User: The target is a glutaredoxin domain-containing protein from Chloroflexota: MDRELVMYVRDSYCPGVALARDLLTRYQIPYREVSIDSDPANADRLKAWTHGYSVPTLILAHPGADTPYTDFLPRPTDRSIKGYDRGPMITEPNNRDLENWLHKNGFLDKPYSR

The starting antibody Fv, numbered sequentially along each chain, is: VH: QVQLQQSGPRLVRPSQTLSLTCAISGDSVSNGWASWSWIRQSPSRGLEWLGRTFYVQKWTNYYAVSVKSRITVNPDTSRNQFTLQLNSVTPEDTALYYCARLARIRAGIFTFDYWGQGTLVTVSS VL: QSALTQPASVSGSPGQSITISCTGTSSDLGDDAYVSWYQQHPDKAPKVLLYDVDKRPSGVSSRFSGSKSGNTASLTISGLQAEDQADYHCSSMPDPTRVVFGGGTKLTVL

Predicted starting complex, target first:
Amino acid sequence: MDRELVMYVRDSYCPGVALARDLLTRYQIPYREVSIDSDPANADRLKAWTHGYSVPTLILAHPGADTPYTDFLPRPTDRSIKGYDRGPMITEPNNRDLENWLHKNGFLDKPYSR
Amino acid sequence: QVQLQQSGPRLVRPSQTLSLTCAISGDSVSNGWASWSWIRQSPSRGLEWLGRTFYVQKWTNYYAVSVKSRITVNPDTSRNQFTLQLNSVTPEDTALYYCARLARIRAGIFTFDYWGQGTLVTVSS
Amino acid sequence: QSALTQPASVSGSPGQSITISCTGTSSDLGDDAYVSWYQQHPDKAPKVLLYDVDKRPSGVSSRFSGSKSGNTASLTISGLQAEDQADYHCSSMPDPTRVVFGGGTKLTVL
Repeated sequence: MDRELVMYVRDSYCPGVALARDLLTRYQIPYREVSIDSDPANADRLKAWTHGYSVPTLILAHPGADTPYTDFLPRPTDRSIKGYDRGPMITEPNNRDLENWLHKNGFLDKPYSR
Repeated sequence: QVQLQQSGPRLVRPSQTLSLTCAISGDSVSNGWASWSWIRQSPSRGLEWLGRTFYVQKWTNYYAVSVKSRITVNPDTSRNQFTLQLNSVTPEDTALYYCARLARIRAGIFTFDYWGQGTLVTVSS
Repeated sequence: QSALTQPASVSGSPGQSITISCTGTSSDLGDDAYVSWYQQHPDKAPKVLLYDVDKRPSGVSSRFSGSKSGNTASLTISGLQAEDQADYHCSSMPDPTRVVFGGGTKLTVL
């Protein structure tokens, strides 16, 4: 694979992270976690990208990288960042947004029905 | 080239545990793009999927409802193999048992692309 | 009881086309289910013929084709040959937690 799925998380419990983990496991989508609590650089990147510490934030990266593999859209000014498709990045998606983003980016061919 | 080699006893007494091993070459049991399944075949029921194990951040198991109270599928990363344990067997568990790789062919598309040679297990006194 | 229903047997003559059906409930074979077909010769393990309804792996003849409408999937074999005499199994993966199979169909080439 020329791209790696990376999820920015916190060490403490977050319902959004738990839902994303369940979805990625259920669809058997390999990914790597990056904790903003264990390395200040991770927190700094997330703050730059989201103007907060919003988890989960998922990116598509070159293998081993902690930053997006290509340019991403700026934060929206007229809607919430939650579930907004920024290209190689999406922040705090619900399950439908995450499935659509994964599908668009070739990590899920089509969503399974619940 | 992926190959799956099965081993295990062919005769098991009722109420005992059926145990089979599937050794993998040409792939890793911890390959996150594949999962490792047991399937059995009998004249009366045809092919029957029993369960699978796979690794994404942790090991996950899904088991067929018909056997989930009795089945365990265990990966062994050090030997690059996975096992089937089916507890409390009865003569109705007599079947030809296969291990198989459920592989991701394309994003979100899975199929059983490699199968073991099969092990006929008889459950009888 | 198999979750998916296939005819127990079908037959055809060399050169003809035949179709094997695979029917299930909407939960087992509905719009979101991934369907595969497997060929099994006597005393051998099954081999995948089709995945995702109609896709052929490398090395599988274009004589094998598939379709799905509603809760029924179909395998069509055109230009029947003697080596096509085998058992054929359909399978569905309706969601990531389960895989179901049909009862199998014995194809006889007369």

Advisor: All structures and binding outcomes here are predicted, not measured.

User: What does heavy A34V with light D32W do?

Advisor: The variant is predicted to bind better and becomes the incumbent. In CDR-L1, light D32 hydrogen-bonds to target S113, whereas the tryptophan lies against target P111 and R114, both plausible partners for a broad ring. Heavy V34, in CDR-H1, keeps the backbone hydrogen bond to target Q28, and heavy V56 gains contact with target P30. Both mutations carry forward, their contributions unseparated.

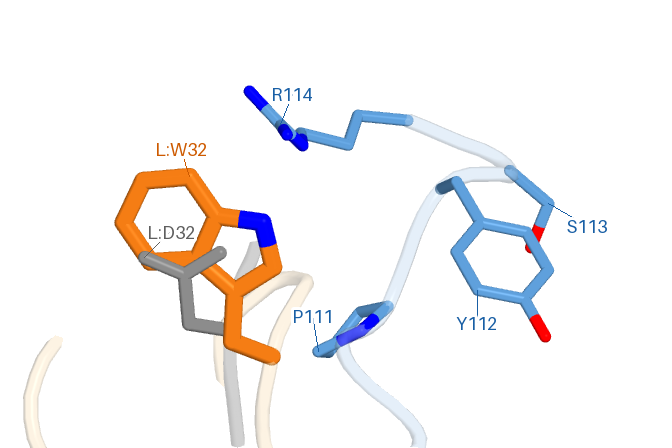
Light D32W beside target P111, Y112, S113 and R114, with the old side chain gray, the new one orange and target residues blue. In every panel, a dashed line is a polar contact in that particular model; the description keeps to bonds found in a majority of the models.

User: How about heavy F54W/G108S with light Y34T?

Advisor: That is a far poorer predicted binder. In CDR-H2, heavy W54 keeps the phenylalanine's contacts with target T25 and Q28, adding target R26 and a hydrogen bond to the T25 backbone. Heavy S108, in CDR-H3, hydrogen-bonds to target D109, which the glycine only grazes. Light T34 loses the tyrosine's faint touch on that aspartate, and heavy A107 leaves target G106. Given the gains, the contacts do not explain the drop.

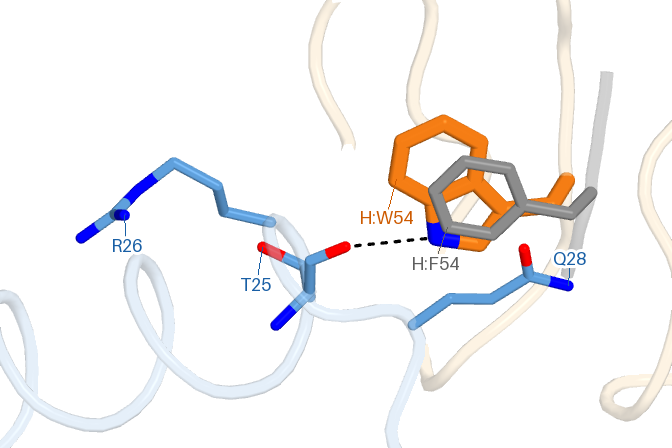
Heavy F54W with target T25, R26 and Q28.

User: What happens with heavy W33V/V56N and light W32Y?

Advisor: This design is predicted to bind much worse than the incumbent. Heavy W33 rests on target P30, which valine hardly reaches. Heavy N56 trades packing along target Q28 through Y31 for hydrogen bonds to the backbone of target L24 and I29. Light Y32 only brushes target P111 and loses R114. Reduced packing at all three sites probably outweighs the new polar contacts.

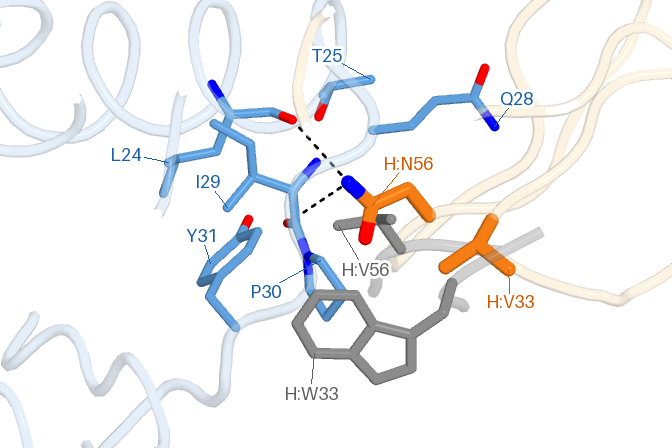
Heavy W33V/V56N near target L24, I29, P30 and Y31.

User: And heavy V56Y with light P96W?

Advisor: The pair makes a much poorer predicted binder. In the incumbent, heavy V56 fits against target Q28 through Y31, and light P96, in CDR-L3, meets target R26 and Y27. Large aromatics may crowd these sites, but the variant cannot be placed reliably, so its contacts are unknown.

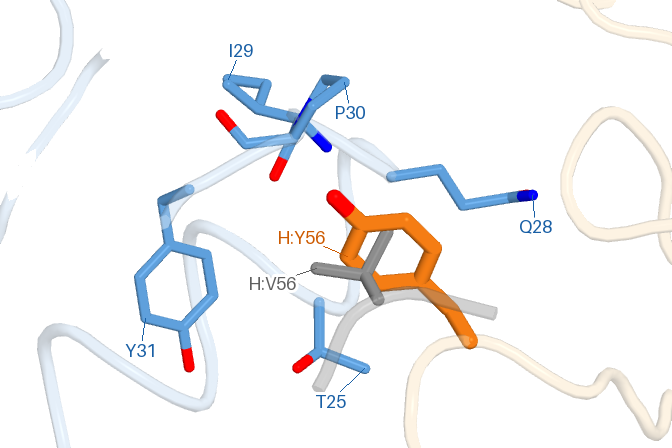
Heavy V56Y beside target Q28, I29, P30 and Y31.

User: The next step is heavy F54S/V56K. How does it fare?

Advisor: It is predicted to bind far worse, and its position on the target is uncertain. Heavy F54 and V56 both offer nonpolar surface to target Q28. Serine removes a ring and lysine introduces a long, charged chain, either of which could disrupt that fit.

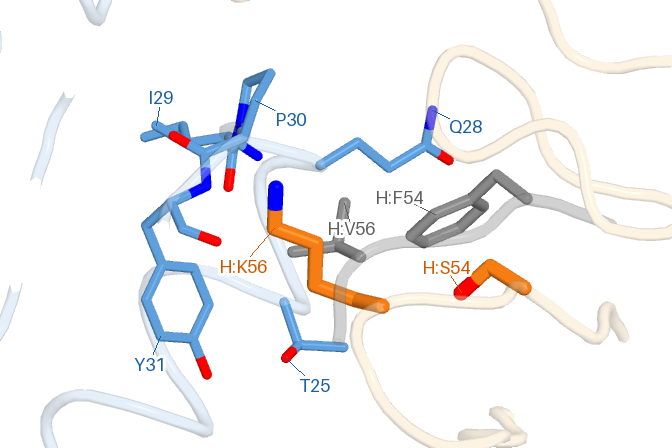
Heavy F54S/V56K with target T25, Q28 and Y31.

User: What about heavy R52T/F54Q?

Advisor: This too is a far poorer predicted binder, with no dependable model of the complex. The incumbent's heavy R52 hydrogen-bonds to target Q28 while heavy F54 presses against it. Threonine is probably too short for that bond, and glutamine lacks the aromatic face.

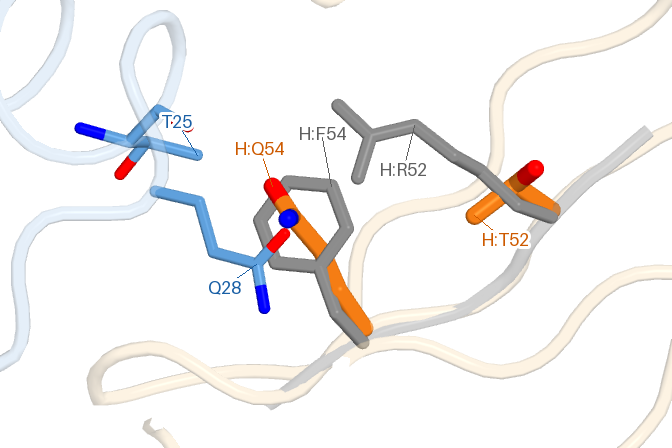
Heavy R52T/F54Q laid onto the earlier design's pose, with target T25 and Q28.

User: What comes of heavy F54S/A107Y with light D31E?

Advisor: The result is predicted to bind much worse. Besides removing the heavy F54 ring, it enlarges heavy A107, which sits against target G106 and pairs backbone to backbone with target D109. Tyrosine may not fit there, though the new arrangement is unresolved. Light D31 has no stable contact to lose.

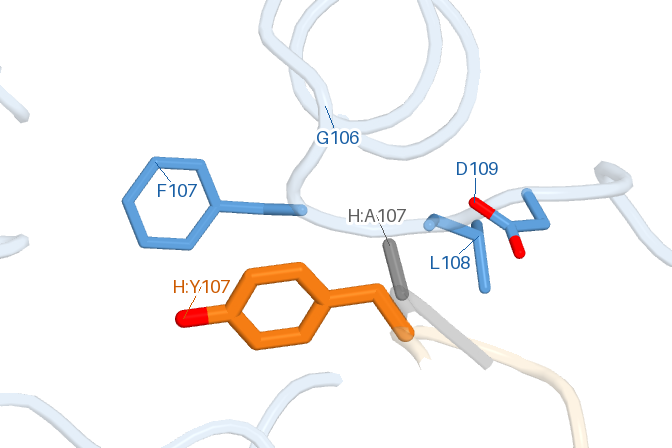
Heavy A107Y beside target G106 through D109.

User: And heavy F54S/T60G?

Advisor: Again the variant is a much poorer predicted binder, and it has no trustworthy placement. Both original side chains cover target T25, in a helix, and shrinking them presumably uncovers it. Every step replacing heavy F54 so far fares badly, although none changes it alone.

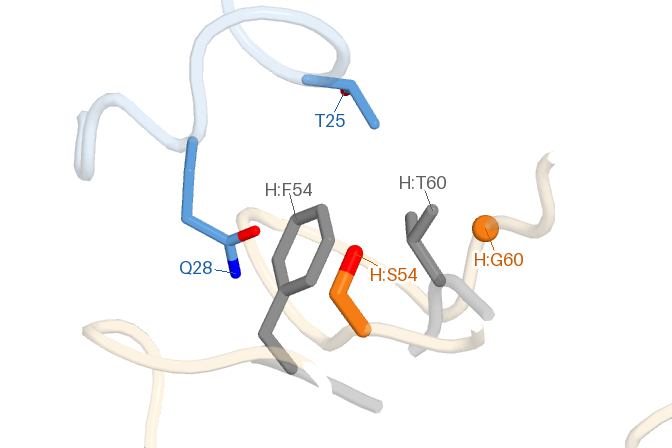
Heavy F54S/T60G with target T25 and Q28.

User: How does heavy Q57I/R104F/R106Y compare?

Advisor: Against the incumbent, it is predicted to bind far worse. Heavy Q57 and R104 hydrogen-bond to the backbone of target Y31 and F107, respectively, and heavy R106 forms a salt bridge with target D109. Isoleucine and phenylalanine side chains cannot make those bonds, and tyrosine is uncharged. Lost polar pairing is a likely cause, but the variant's own contacts are unclear.

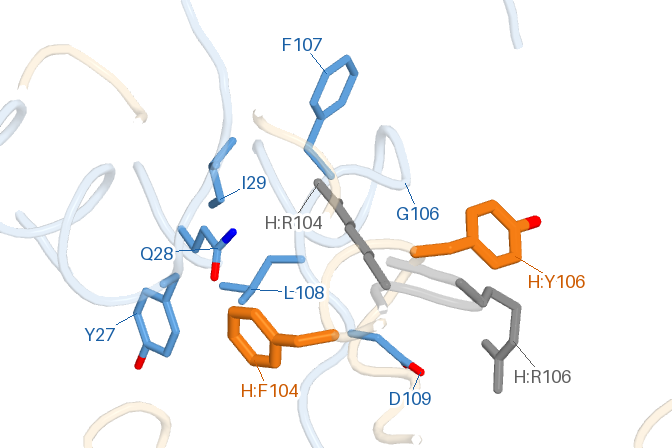
Heavy R104F/R106Y laid onto the earlier design's pose, near target Q28, F107 and D109.

User: What does heavy T60V with light W32D give?

Advisor: It gives a poorer predicted binder. Heavy V60 touches target T25 as the similarly shaped threonine does. Light D32 recovers hydrogen bonding to target S113 but gives up the tryptophan's packing on target P111 and R114, while heavy V56 slips off target I29 and P30. A salt bridge gained between light D52 and target K110 apparently does not compensate.

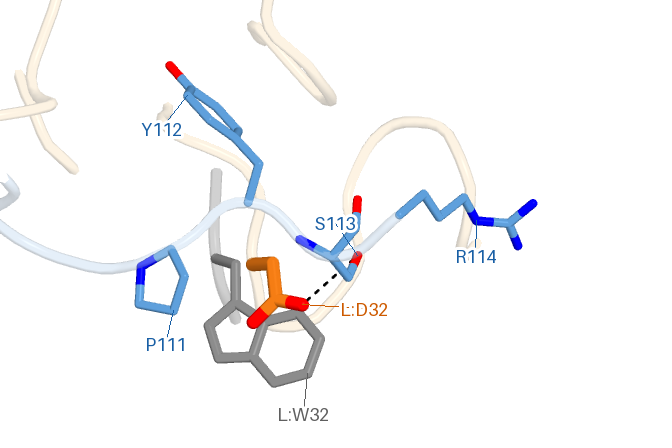
Light W32D beside target P111 through R114.

User: What about heavy W33P/I109A with light Y34F?

Advisor: That combination is predicted to bind much worse. Heavy P33 scarcely reaches target P30, where the tryptophan rests, and heavy A109 retains little of the isoleucine's contact with target D109. Heavy V56 also loses target I29 and P30. Light F34 is as peripheral as the tyrosine, so weakened heavy-chain packing seems the likelier cause.

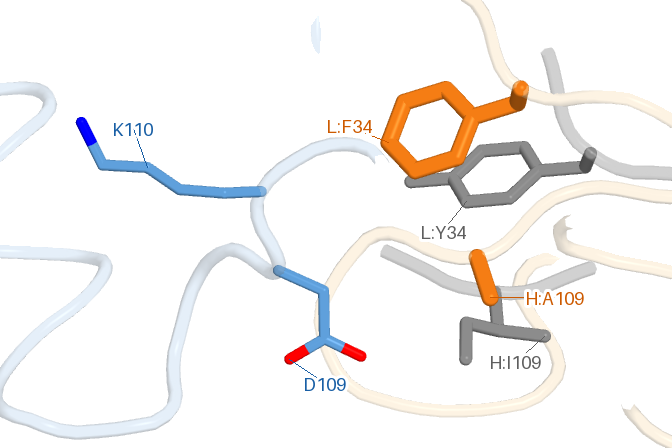
Light Y34F and heavy I109A with target D109 and K110.

User: And heavy R104Y with light Y34F/P96L?

Advisor: A far poorer predicted binder results, with no reliable docking. The mutations remove the arginine that bonds to the target F107 backbone, the hydroxyl of a tyrosine near target D109, and the proline against target R26 and Y27. Losing proline might also loosen CDR-L3, but no single cause can be isolated.

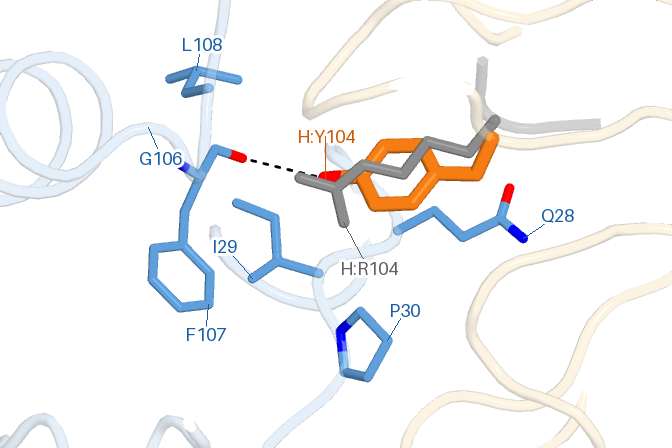
Heavy R104Y among target Q28, P30, G106 and F107.

User: How does heavy G32Y/R104Y with light D31Y do?

Advisor: It is predicted to bind far worse. Heavy G32 makes a backbone hydrogen bond to target Q28, and a ring might obstruct that close approach. Heavy R104Y again replaces the partner of target F107, while light D31 has no lasting contact. The modelled complex is too uncertain to show what the tyrosines do.

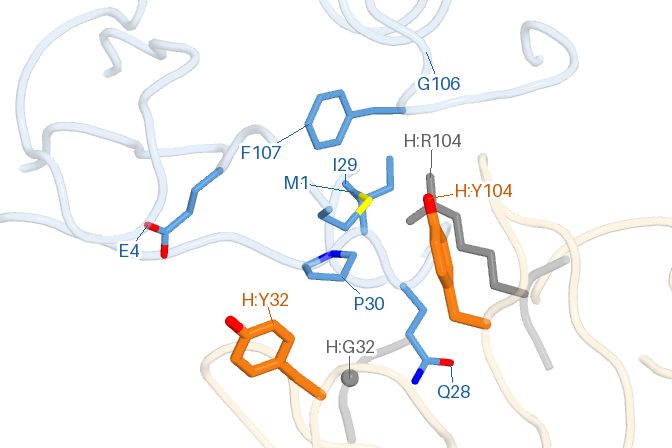
Heavy G32Y/R104Y near target Q28, P30 and F107.

User: What happens with heavy A107N/G108T?

Advisor: This is a better predicted binder, and both mutations enter the incumbent. Heavy N107 gives up the alanine's contacts with target G106 and D109, including the backbone bond, and touches target M1. Heavy T108 settles against target L108 and D109, perhaps filling space that glycine leaves empty. Elsewhere, heavy W33 gains target F107, and light W32 exchanges target P111 for contact with Y27 and a hydrogen bond to the K110 backbone.

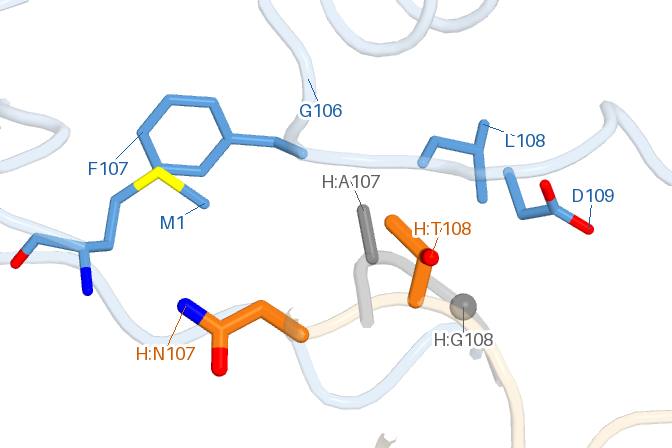
Heavy A107N/G108T with target M1, G106, L108 and D109.

User: And heavy G32V/N107A with light M93Q?

Advisor: The design is predicted to bind better, making it the new incumbent. Heavy V32 keeps the backbone bond to target Q28 and adds nonpolar contact with target P30. The restored heavy A107 leaves target M1 for F107, and both it and heavy T108 now hydrogen-bond to target D109. These gains seem to outweigh packing lost by heavy W33 and V56. Light position 93 has no steady target contact with either side chain, so its role is unexplained.

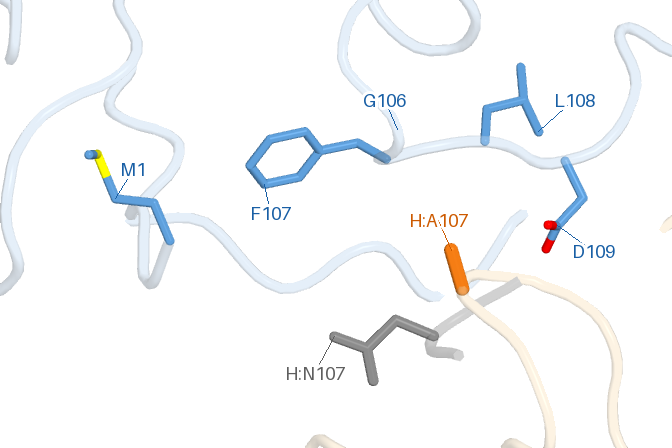
Heavy N107A with target M1, F107 and D109.

User: What does heavy V32I with light W32D do?

Advisor: It is predicted to bind worse, so the incumbent stays. Heavy I32 reproduces the valine's contacts. Light W32 now spans target K110 through Y112 and hydrogen-bonds to that stretch of backbone, whereas aspartate keeps only contact with Y112. That suggests the tryptophan is the main loss, as in the earlier reversion, though neither step isolates it.

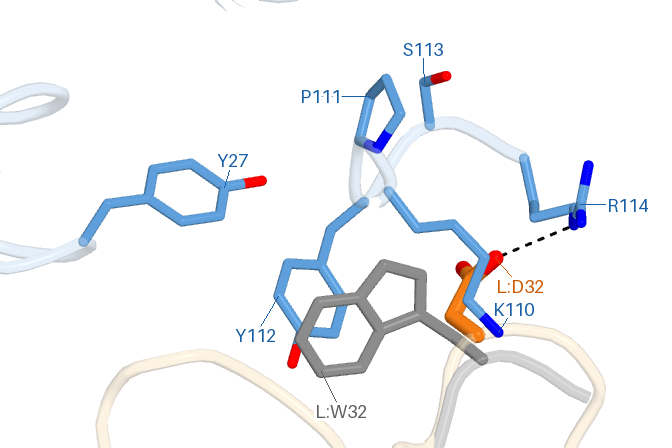
Light W32D beside target K110, P111 and Y112.

User: Which design is best overall, and what does this target want?

Advisor: The best carries heavy G32V/A34V/G108T and light D32W/M93Q. It is predicted to bind far better than the start, with a confidently modelled interface: VH: QVQLQQSGPRLVRPSQTLSLTCAISGDSVSNVWVSWSWIRQSPSRGLEWLGRTFYVQKWTNYYAVSVKSRITVNPDTSRNQFTLQLNSVTPEDTALYYCARLARIRATIFTFDYWGQGTLVTVSS VL: QSALTQPASVSGSPGQSITISCTGTSSDLGDWAYVSWYQQHPDKAPKVLLYDVDKRPSGVSSRFSGSKSGNTASLTISGLQAEDQADYHCSSQPDPTRVVFGGGTKLTVL

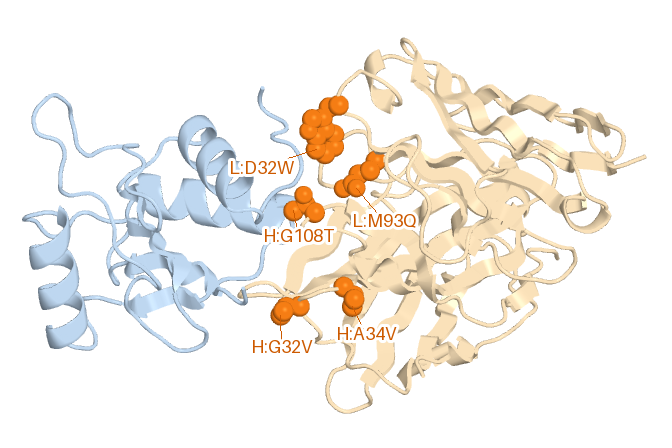
The final complex, with the target pale blue, the binder pale orange and side chains that differ from the start as orange spheres.

The predictions favor gripping two target stretches. Around target T25 through Y31, they favor surrounding Q28 with hydrogen bonds from heavy R52, R104 and the backbones of heavy V32 and V34, plus nonpolar surface from heavy F54, V56 and F110. Heavy V32 and the large ring of heavy W33 cover target P30, polar heavy Q57 bonds to target Y31, and compact heavy T60 and light P96 meet the helix.

Along target F107 through Y112, they favor small heavy A107, a threonine that both packs and hydrogen-bonds at heavy 108, and hydrophobic heavy I109, all holding target D109, with the broad ring of light W32 just beyond.

They disfavor combinations that shrink the interface aromatics, replace heavy F54 or the contacting arginines, or put bulky or polar side chains at heavy 56. Extra hydrogen bonds do not reliably repay lost packing. Because every step combines mutations, these preferences for individual positions remain inferences.